# Mutational analysis of a minibinder designed against CheY

The target was the chemotaxis response regulator CheY from Anaerosolibacter, possibly a single domain of the protein: MENRDVIIVNDSKFETRILKDILFKLGMNPLISDEYMILRDIKHHRPFMVIVNYILEDSTGDRIIEEIKRKAPKTVCILSSSNLLLMKDFSSSPIDQIMKTPITIDKMKEILKGYLPKKNNQCIKCGKIIQDDFNICPYCGTQLKIRA

The starting design was a 70-residue helical minibinder: MVSALELIIDAYKDYKDNPDLRREFIESLEDLESNYRRSIKVYRDKKNPEKVRENISALRRARKFRKEIS

Computed backbone of the complex, before any changes:
């Protein structure tokens, strides 16, 4: 199965719980890090995505993403914020996308589907994102394709 | 769009009579207040008065609710 590790860097425990729950429900493996440990955790876990909050304790998320991309340029880096941010204000930053929090499960699904490397769908029973070529959901066992 | 503060307020309605969970809600509000204060500093440094005002308003609402449930 493809890499589904998503690291969350957010100093709000409540927002982290919301995002962790949404990611888990969508079939991702959410991992928690912070602005001080993120470079070590990226090296160790090799995630496909990191979601970094703009407002952090000692830094801002765009600066953290610059550091991440220098060490892991293929890692997808999402900048999140409770305020509306515009990509034009970060034009020199290697940010892949901006995300407003709290995010809905439907919006998170659309973001994830845009970056997952294999063609994918959503399981009609359990709601997890699955590879499009599966006949049976690997999470709940529901048959997904009707054979001719 | 629903804010994190509004989600906390809505969730609290179901658990207001449980003192252990009430402490968790208070800690969540303190975390949000800390984030709003840092946001105010960042947006003042960026000279964005609209976002400063938004975060001051959010901070005040979070503090008020935290004191109400404390």
């Amino acid at each position: 199965m493809e890499n589904r590790d998503v690291i969350i860097v957010n100093d709000s425990k409540f927002e982290t719980r919301i995002l962790k729950d949404i990611l888990f429900k969508l079939g991702m493996n959410p991992l928690i890090s912070d602005e001080y440990m993120i470079l070590r955790d990226i090296k160790h876990h090799r995630p496909f995505m990191v979601i970094v909050n703009y407002i952090l304790e000692d830094s801002t998320g765009d600066r953290i993403i610059e550091e991440i991309k220098r060490k892991a340029p293929k890692t997808v880096c999402i900048l999140s914020s409770s305020n509306l941010l515009l990509m034009k204000d970060f034009s020199s930053s290697p940010i892949d996308q901006i995300m407003k929090t709290p995010i809905t499960i439907d919006k998170m699904k659309e973001i994830l589907k845009g970056y997952l490397p294999k063609k994918n769908n959503q399981c009609i029973k359990c709601g997890k994102i699955i590879q499009d070529d599966f006949n049976i959901c690997p999470y709940c066992g529901t048959q997904l394709k009707i054979r001719a | 769009m629903v804010s994190a503060l509004e989600l906390i307020i809505d969730a609290y309605k179901d658990y207001k009579d449980n003192p252990d969970l009430r402490r968790e809600f208070i800690e969540s509000l303190e975390d949000l207040e800390s984030n709003y204060r840092r946001s105010i500093k960042v947006y003042r440094d960026k000279k964005n008065p609209e976002k400063v005002r938004e975060n001051i308003s959010a901070l005040r609402r979070a503090r008020k609710f935290r004191k109400e449930i404390s």

In the starting model, the binder's first helix lay against target F14, E15 and P102. Its second helix ran across the target loops bearing D11 and Y54 through E57, and its third reached target N83 and L84. Each variant was compared with the baseline, the best design up to that point. All structures and binding effects were computed, and none has been tested experimentally.

## The second helix and the N-terminal region

R38F replaced a second-helix arginine that formed a salt bridge with target D11, hydrogen-bonded to the L56 backbone and lay against E57. The variant was predicted to perform far below the baseline, and no reliable complex was obtained. A phenyl ring offers neither charge nor hydrogen-bond donors, which probably made it a poor match for this acidic patch.

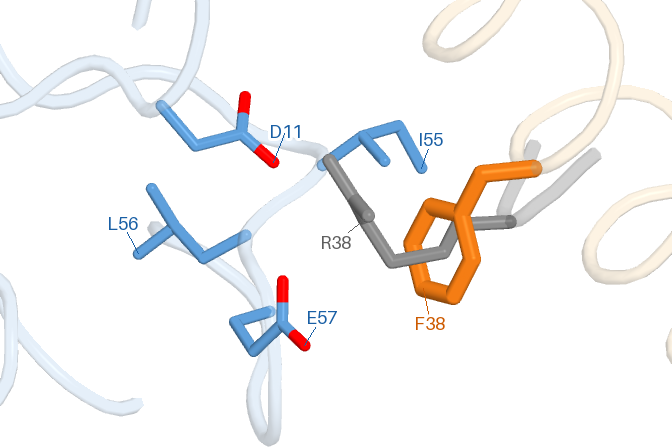
R38F beside target D11, I55, L56 and E57, with the old side chain in gray, the new one in orange and target residues in blue. The close-ups each come from a single predicted structure, whose polar contacts are dashed; the discussion ignores those that don't recur across predictions.

V2K changed an N-terminal loop residue that only grazed target P102. Neither the baseline nor the variant emerged as the better predicted binder, and V2 was kept. The lysine made the same marginal contact, suggesting that this position contributed little.

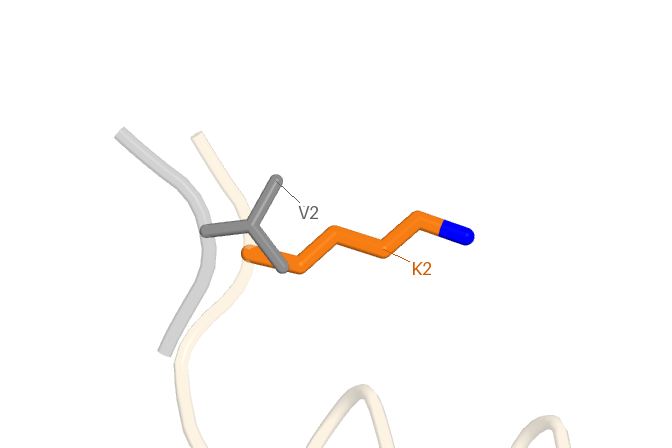
V2K, with no target residue close enough to be drawn.

S3F+V42I altered a loop serine at the fringe of target P102 and a second-helix valine that rested on target Y54 and I55. The pair was judged likely to be highly detrimental to binding, and the binder's placement became uncertain. Both mutations added bulk and could have caused crowding, but their effects could not be separated.

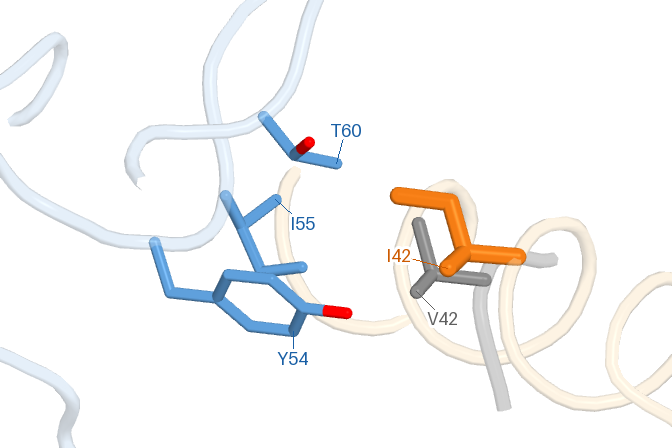
V42I, shown with target Y54, I55 and T60.

I8L+R38G exchanged a first-helix isoleucine touching target F14 and removed the side chain that paired with target D11. The model suggested that this greatly hindered recognition, and it gave no dependable binding mode. Loss of the arginine was a plausible cause, given R38F, and glycine also tends to destabilize helices. A contribution from I8L could not be excluded.

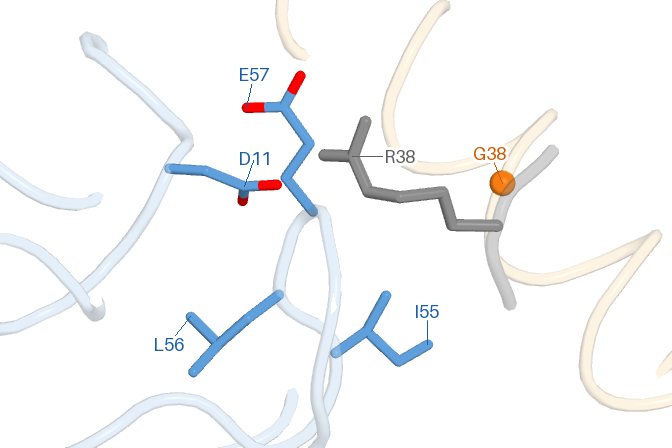
R38G, shown with target D11, I55, L56 and E57.

V42W put tryptophan in place of the valine contacting target Y54 and I55. It was expected to lower affinity sharply, and the complex could not be modeled with confidence. The broad, rigid indole was probably too large for the space beside this target loop.

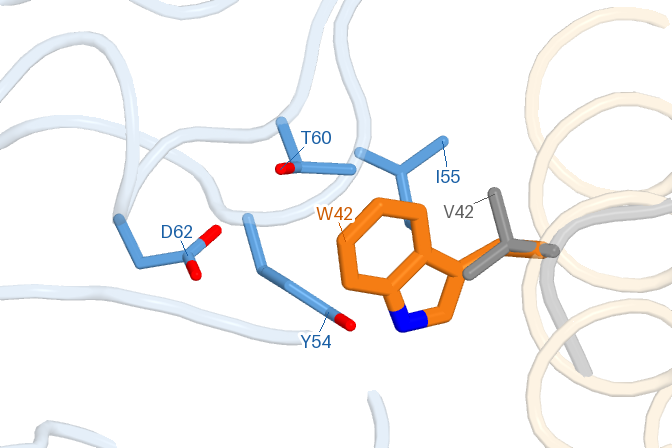
V42W laid onto the earlier design's pose, with target Y54, I55, T60 and D62.

M1Q changed the binder's first residue, which made only glancing contact with target K100. On this prediction, the mutation would make binding stronger, and the variant became the baseline. Q1 lay more fully against K100, although that small change did not clearly account for the gain.

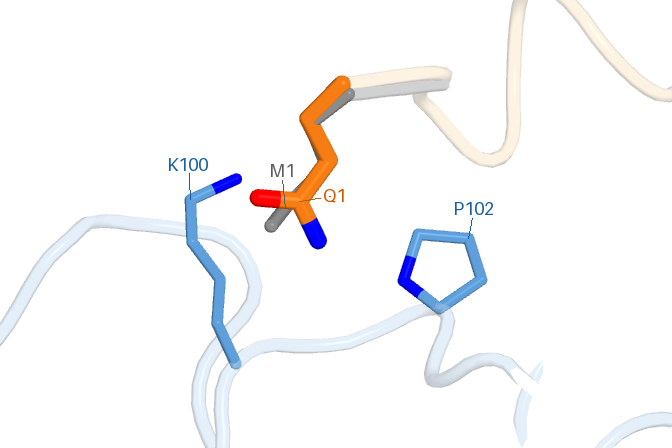
M1Q, shown with target K100 and P102.

## The region around target S12 to E15 and the N83 loop

L32F enlarged a second-helix leucine that brushed target S12 and E15. In the calculations, the variant fell far short of the baseline and had no well-defined position on the target. The sparse original contacts did not explain so large an effect, but the ring may have crowded the interface or disturbed the binder's own packing.

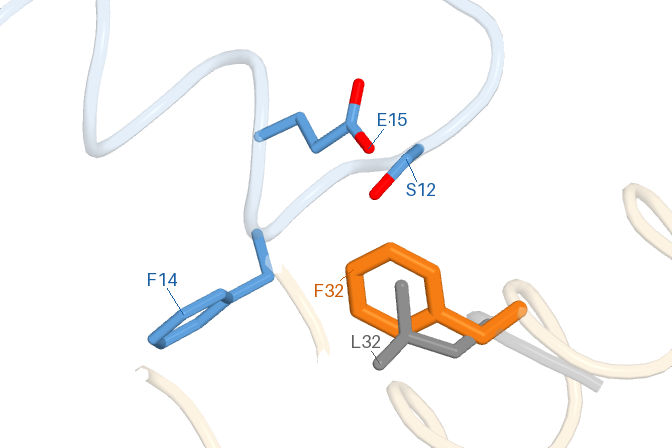
L32F, shown with target S12, F14 and E15.

Y43F removed the hydroxyl from a second-helix tyrosine lying against target Y54 and N83. Of the two designs, the variant was the better predicted binder, and it was adopted as the baseline. F43 kept those contacts and added target L85. The less polar ring probably suited the leucine, and the hydroxyl had shown no hydrogen bond to the target that could be lost.

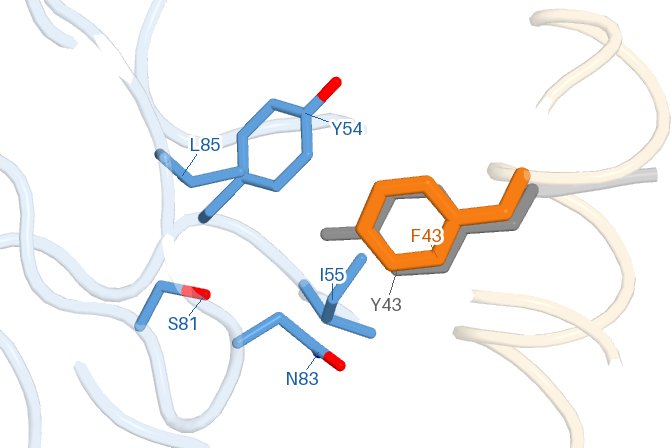
Y43F, shown with target Y54, I55, S81, N83 and L85.

D31H replaced a second-helix aspartate that hydrogen-bonded to the backbone of target K13. The mutation was predicted to be severely detrimental to binding, and no convincing complex formed. K13 lies at the start of a helix, where exposed backbone amides favor a compact, negatively charged acceptor. Histidine, larger and mostly neutral, was probably a poor substitute.

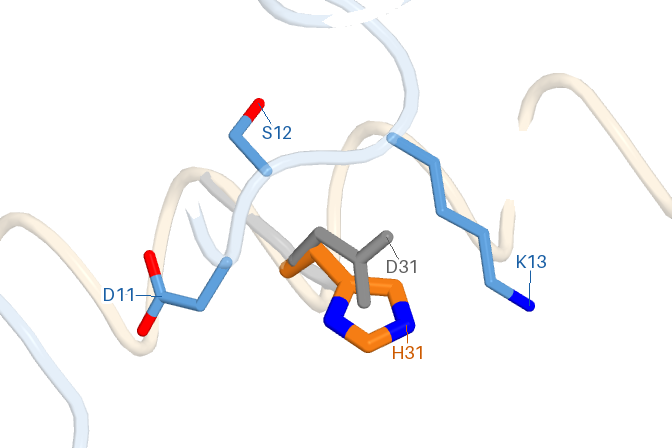
D31H, shown with target D11, S12 and K13.

A4S added a hydroxyl to a first-helix alanine that sat against target F14 and E15. The model suggested enhanced recognition, and the mutation was carried forward. S4 stayed on F14 and formed a hydrogen bond with E15, while the bond from binder D31 to the K13 backbone was lost. Serine probably helped by giving the glutamate a polar partner with little added bulk.

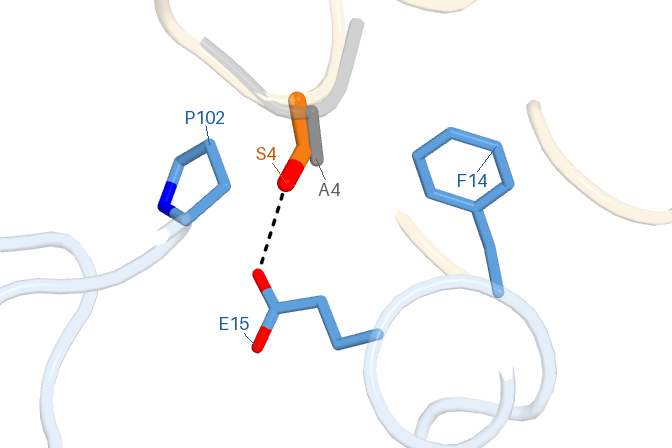
A4S, shown with target F14, E15 and P102.

F43L substituted leucine for the ring contacting target Y54, N83 and L85. Affinity was expected to drop steeply, and the model found no trustworthy arrangement of the two proteins. Since both tyrosine and phenylalanine had supported a complex, the position appeared to need the reach and flat face of an aromatic ring, beyond hydrophobicity alone.

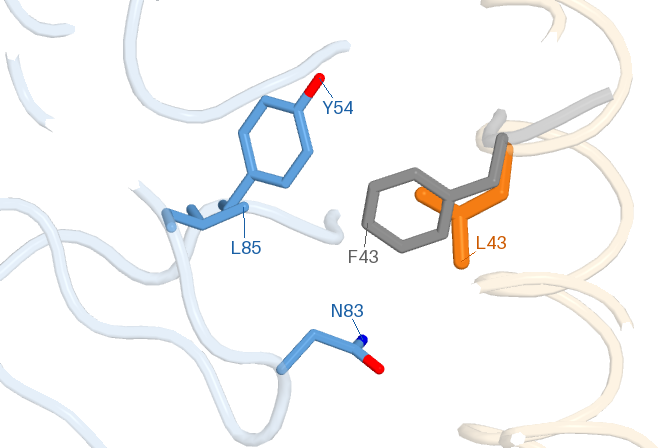
F43L, shown with target Y54, N83 and L85.

N35H+K51F changed a second-helix asparagine resting on target I55 and a third-helix lysine that touched target N83 and hydrogen-bonded to the L84 backbone. Together, the mutations were predicted to make binding much stronger, and both entered the baseline. H35 kept the I55 contact and formed hydrogen bonds with target D11 and S82. F51 remained against N83 without the bond to L84.

The surrounding interface also shifted. Binder D31 regained its bond to the K13 backbone and added one to target S12. Binder L7 left target F14, binder V42 left target T60, and binder R38 lost its bond to the L56 backbone. The imidazole's ability to combine packing with hydrogen bonding offered a plausible explanation for the gain, but neither mutation was tested alone.

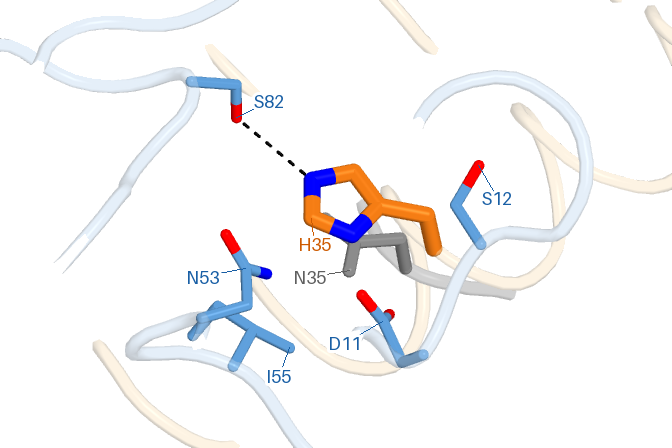
N35H, shown with target D11, S12, N53, I55 and S82.

## The N-terminus and positions along the second helix

Q1V replaced the glutamine lying against target K100. The variant was predicted to perform like the baseline, so Q1 was retained. Valine made only faint contact with K100, as methionine had, yet matched glutamine. Closer contact with K100 was therefore an insufficient explanation for the earlier gain from M1Q.

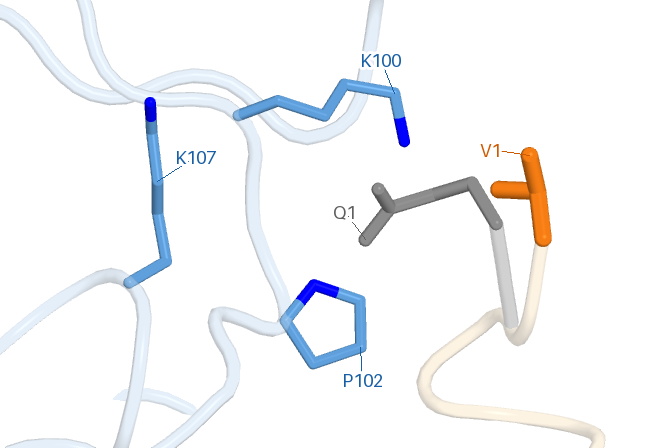
Q1V, shown with target K100, P102 and K107.

E27D shortened a second-helix glutamate that had no persistent contact with the target. The comparison favored neither design as the better predicted binder, and E27 stayed. The aspartate also remained clear of the target, consistent with a charge-preserving change outside the interface.

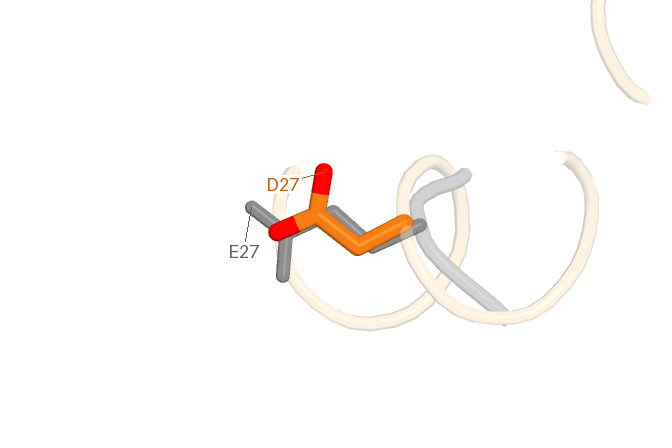
E27D, with no target residue near enough to appear.

L32N+R38V replaced the leucine, which by then lay against target F14, and the arginine, which by then formed salt bridges with both target D11 and E57. The combination was judged likely to harm binding greatly and was not kept. N32 hydrogen-bonded to target S12, and V38 touched target I55, but the arginine's salt bridges were gone. Binder F25 and L29 came against target F14 and binder L7 against target I18, while binder S4 lost F14 and binder D31 lost S12. The new contacts apparently did not compensate. The outcome agreed with the other R38 substitutions, though L32N may have shared responsibility.

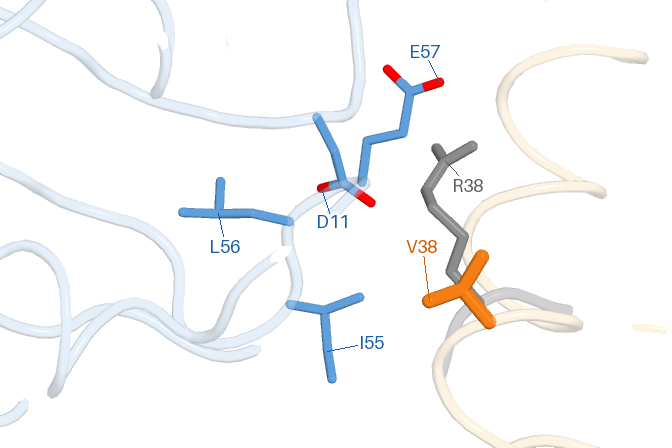
R38V, shown with target D11, I55, L56 and E57.

V42M lengthened the side chain sitting on target Y54 and I55. The model suggested no appreciable effect on recognition, and V42 was retained. M42 kept I55 and exchanged Y54 for target T60, while binder F43 lost its contact with target L85. A slender, flexible methionine could apparently find room where tryptophan, tested on an earlier baseline, could not.

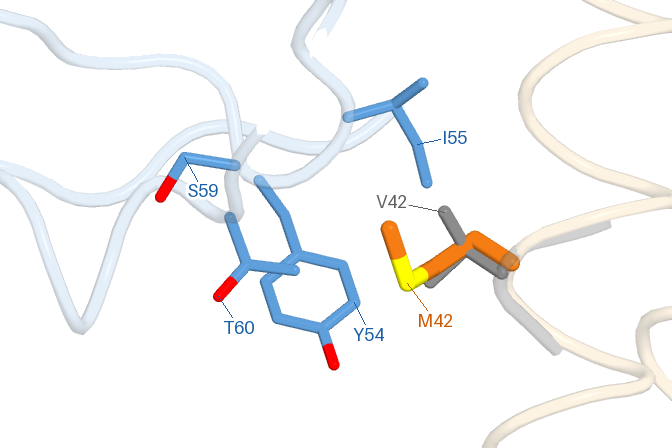
V42M, shown with target Y54, I55, S59 and T60.

## The resulting interface

The best design carried M1Q+A4S+N35H+Y43F+K51F. It was predicted to bind far better than the starting design, and its interface was modeled with confidence.

Its sequence was: QVSSLELIIDAYKDYKDNPDLRREFIESLEDLESHYRRSIKVFRDKKNPEFVRENISALRRARKFRKEIS

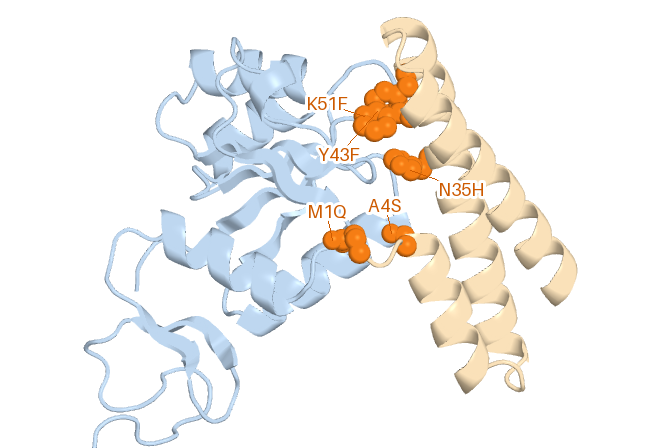
The final complex, with the target in pale blue, the binder in pale orange and side chains that differ from the start as orange spheres.

The predictions favored an interface carried mainly by the binder's second helix. They favored arginine at binder position 38 to pair with target D11 and E57, and aspartate at 31 to engage target S12 and the K13 and F14 backbone. Phenylalanine suited position 43, against target Y54, I55, N83 and L85, with valine or methionine at 42 beside I55. Histidine at 35, bridging target D11 and S82, was favored together with phenylalanine at 51 against N83. Near target F14, the preferred design had a small hydrogen-bond donor at 4 for E15, supported by the nonpolar binder residues I8 and L32. Glutamine or valine served at position 1, and the substitutions tried at 2 and 27 made little difference.

The predictions argued against uncharged replacements for binder R38, histidine in place of D31, leucine in place of the aromatic ring at 43, and bulky rings at 32 or 42.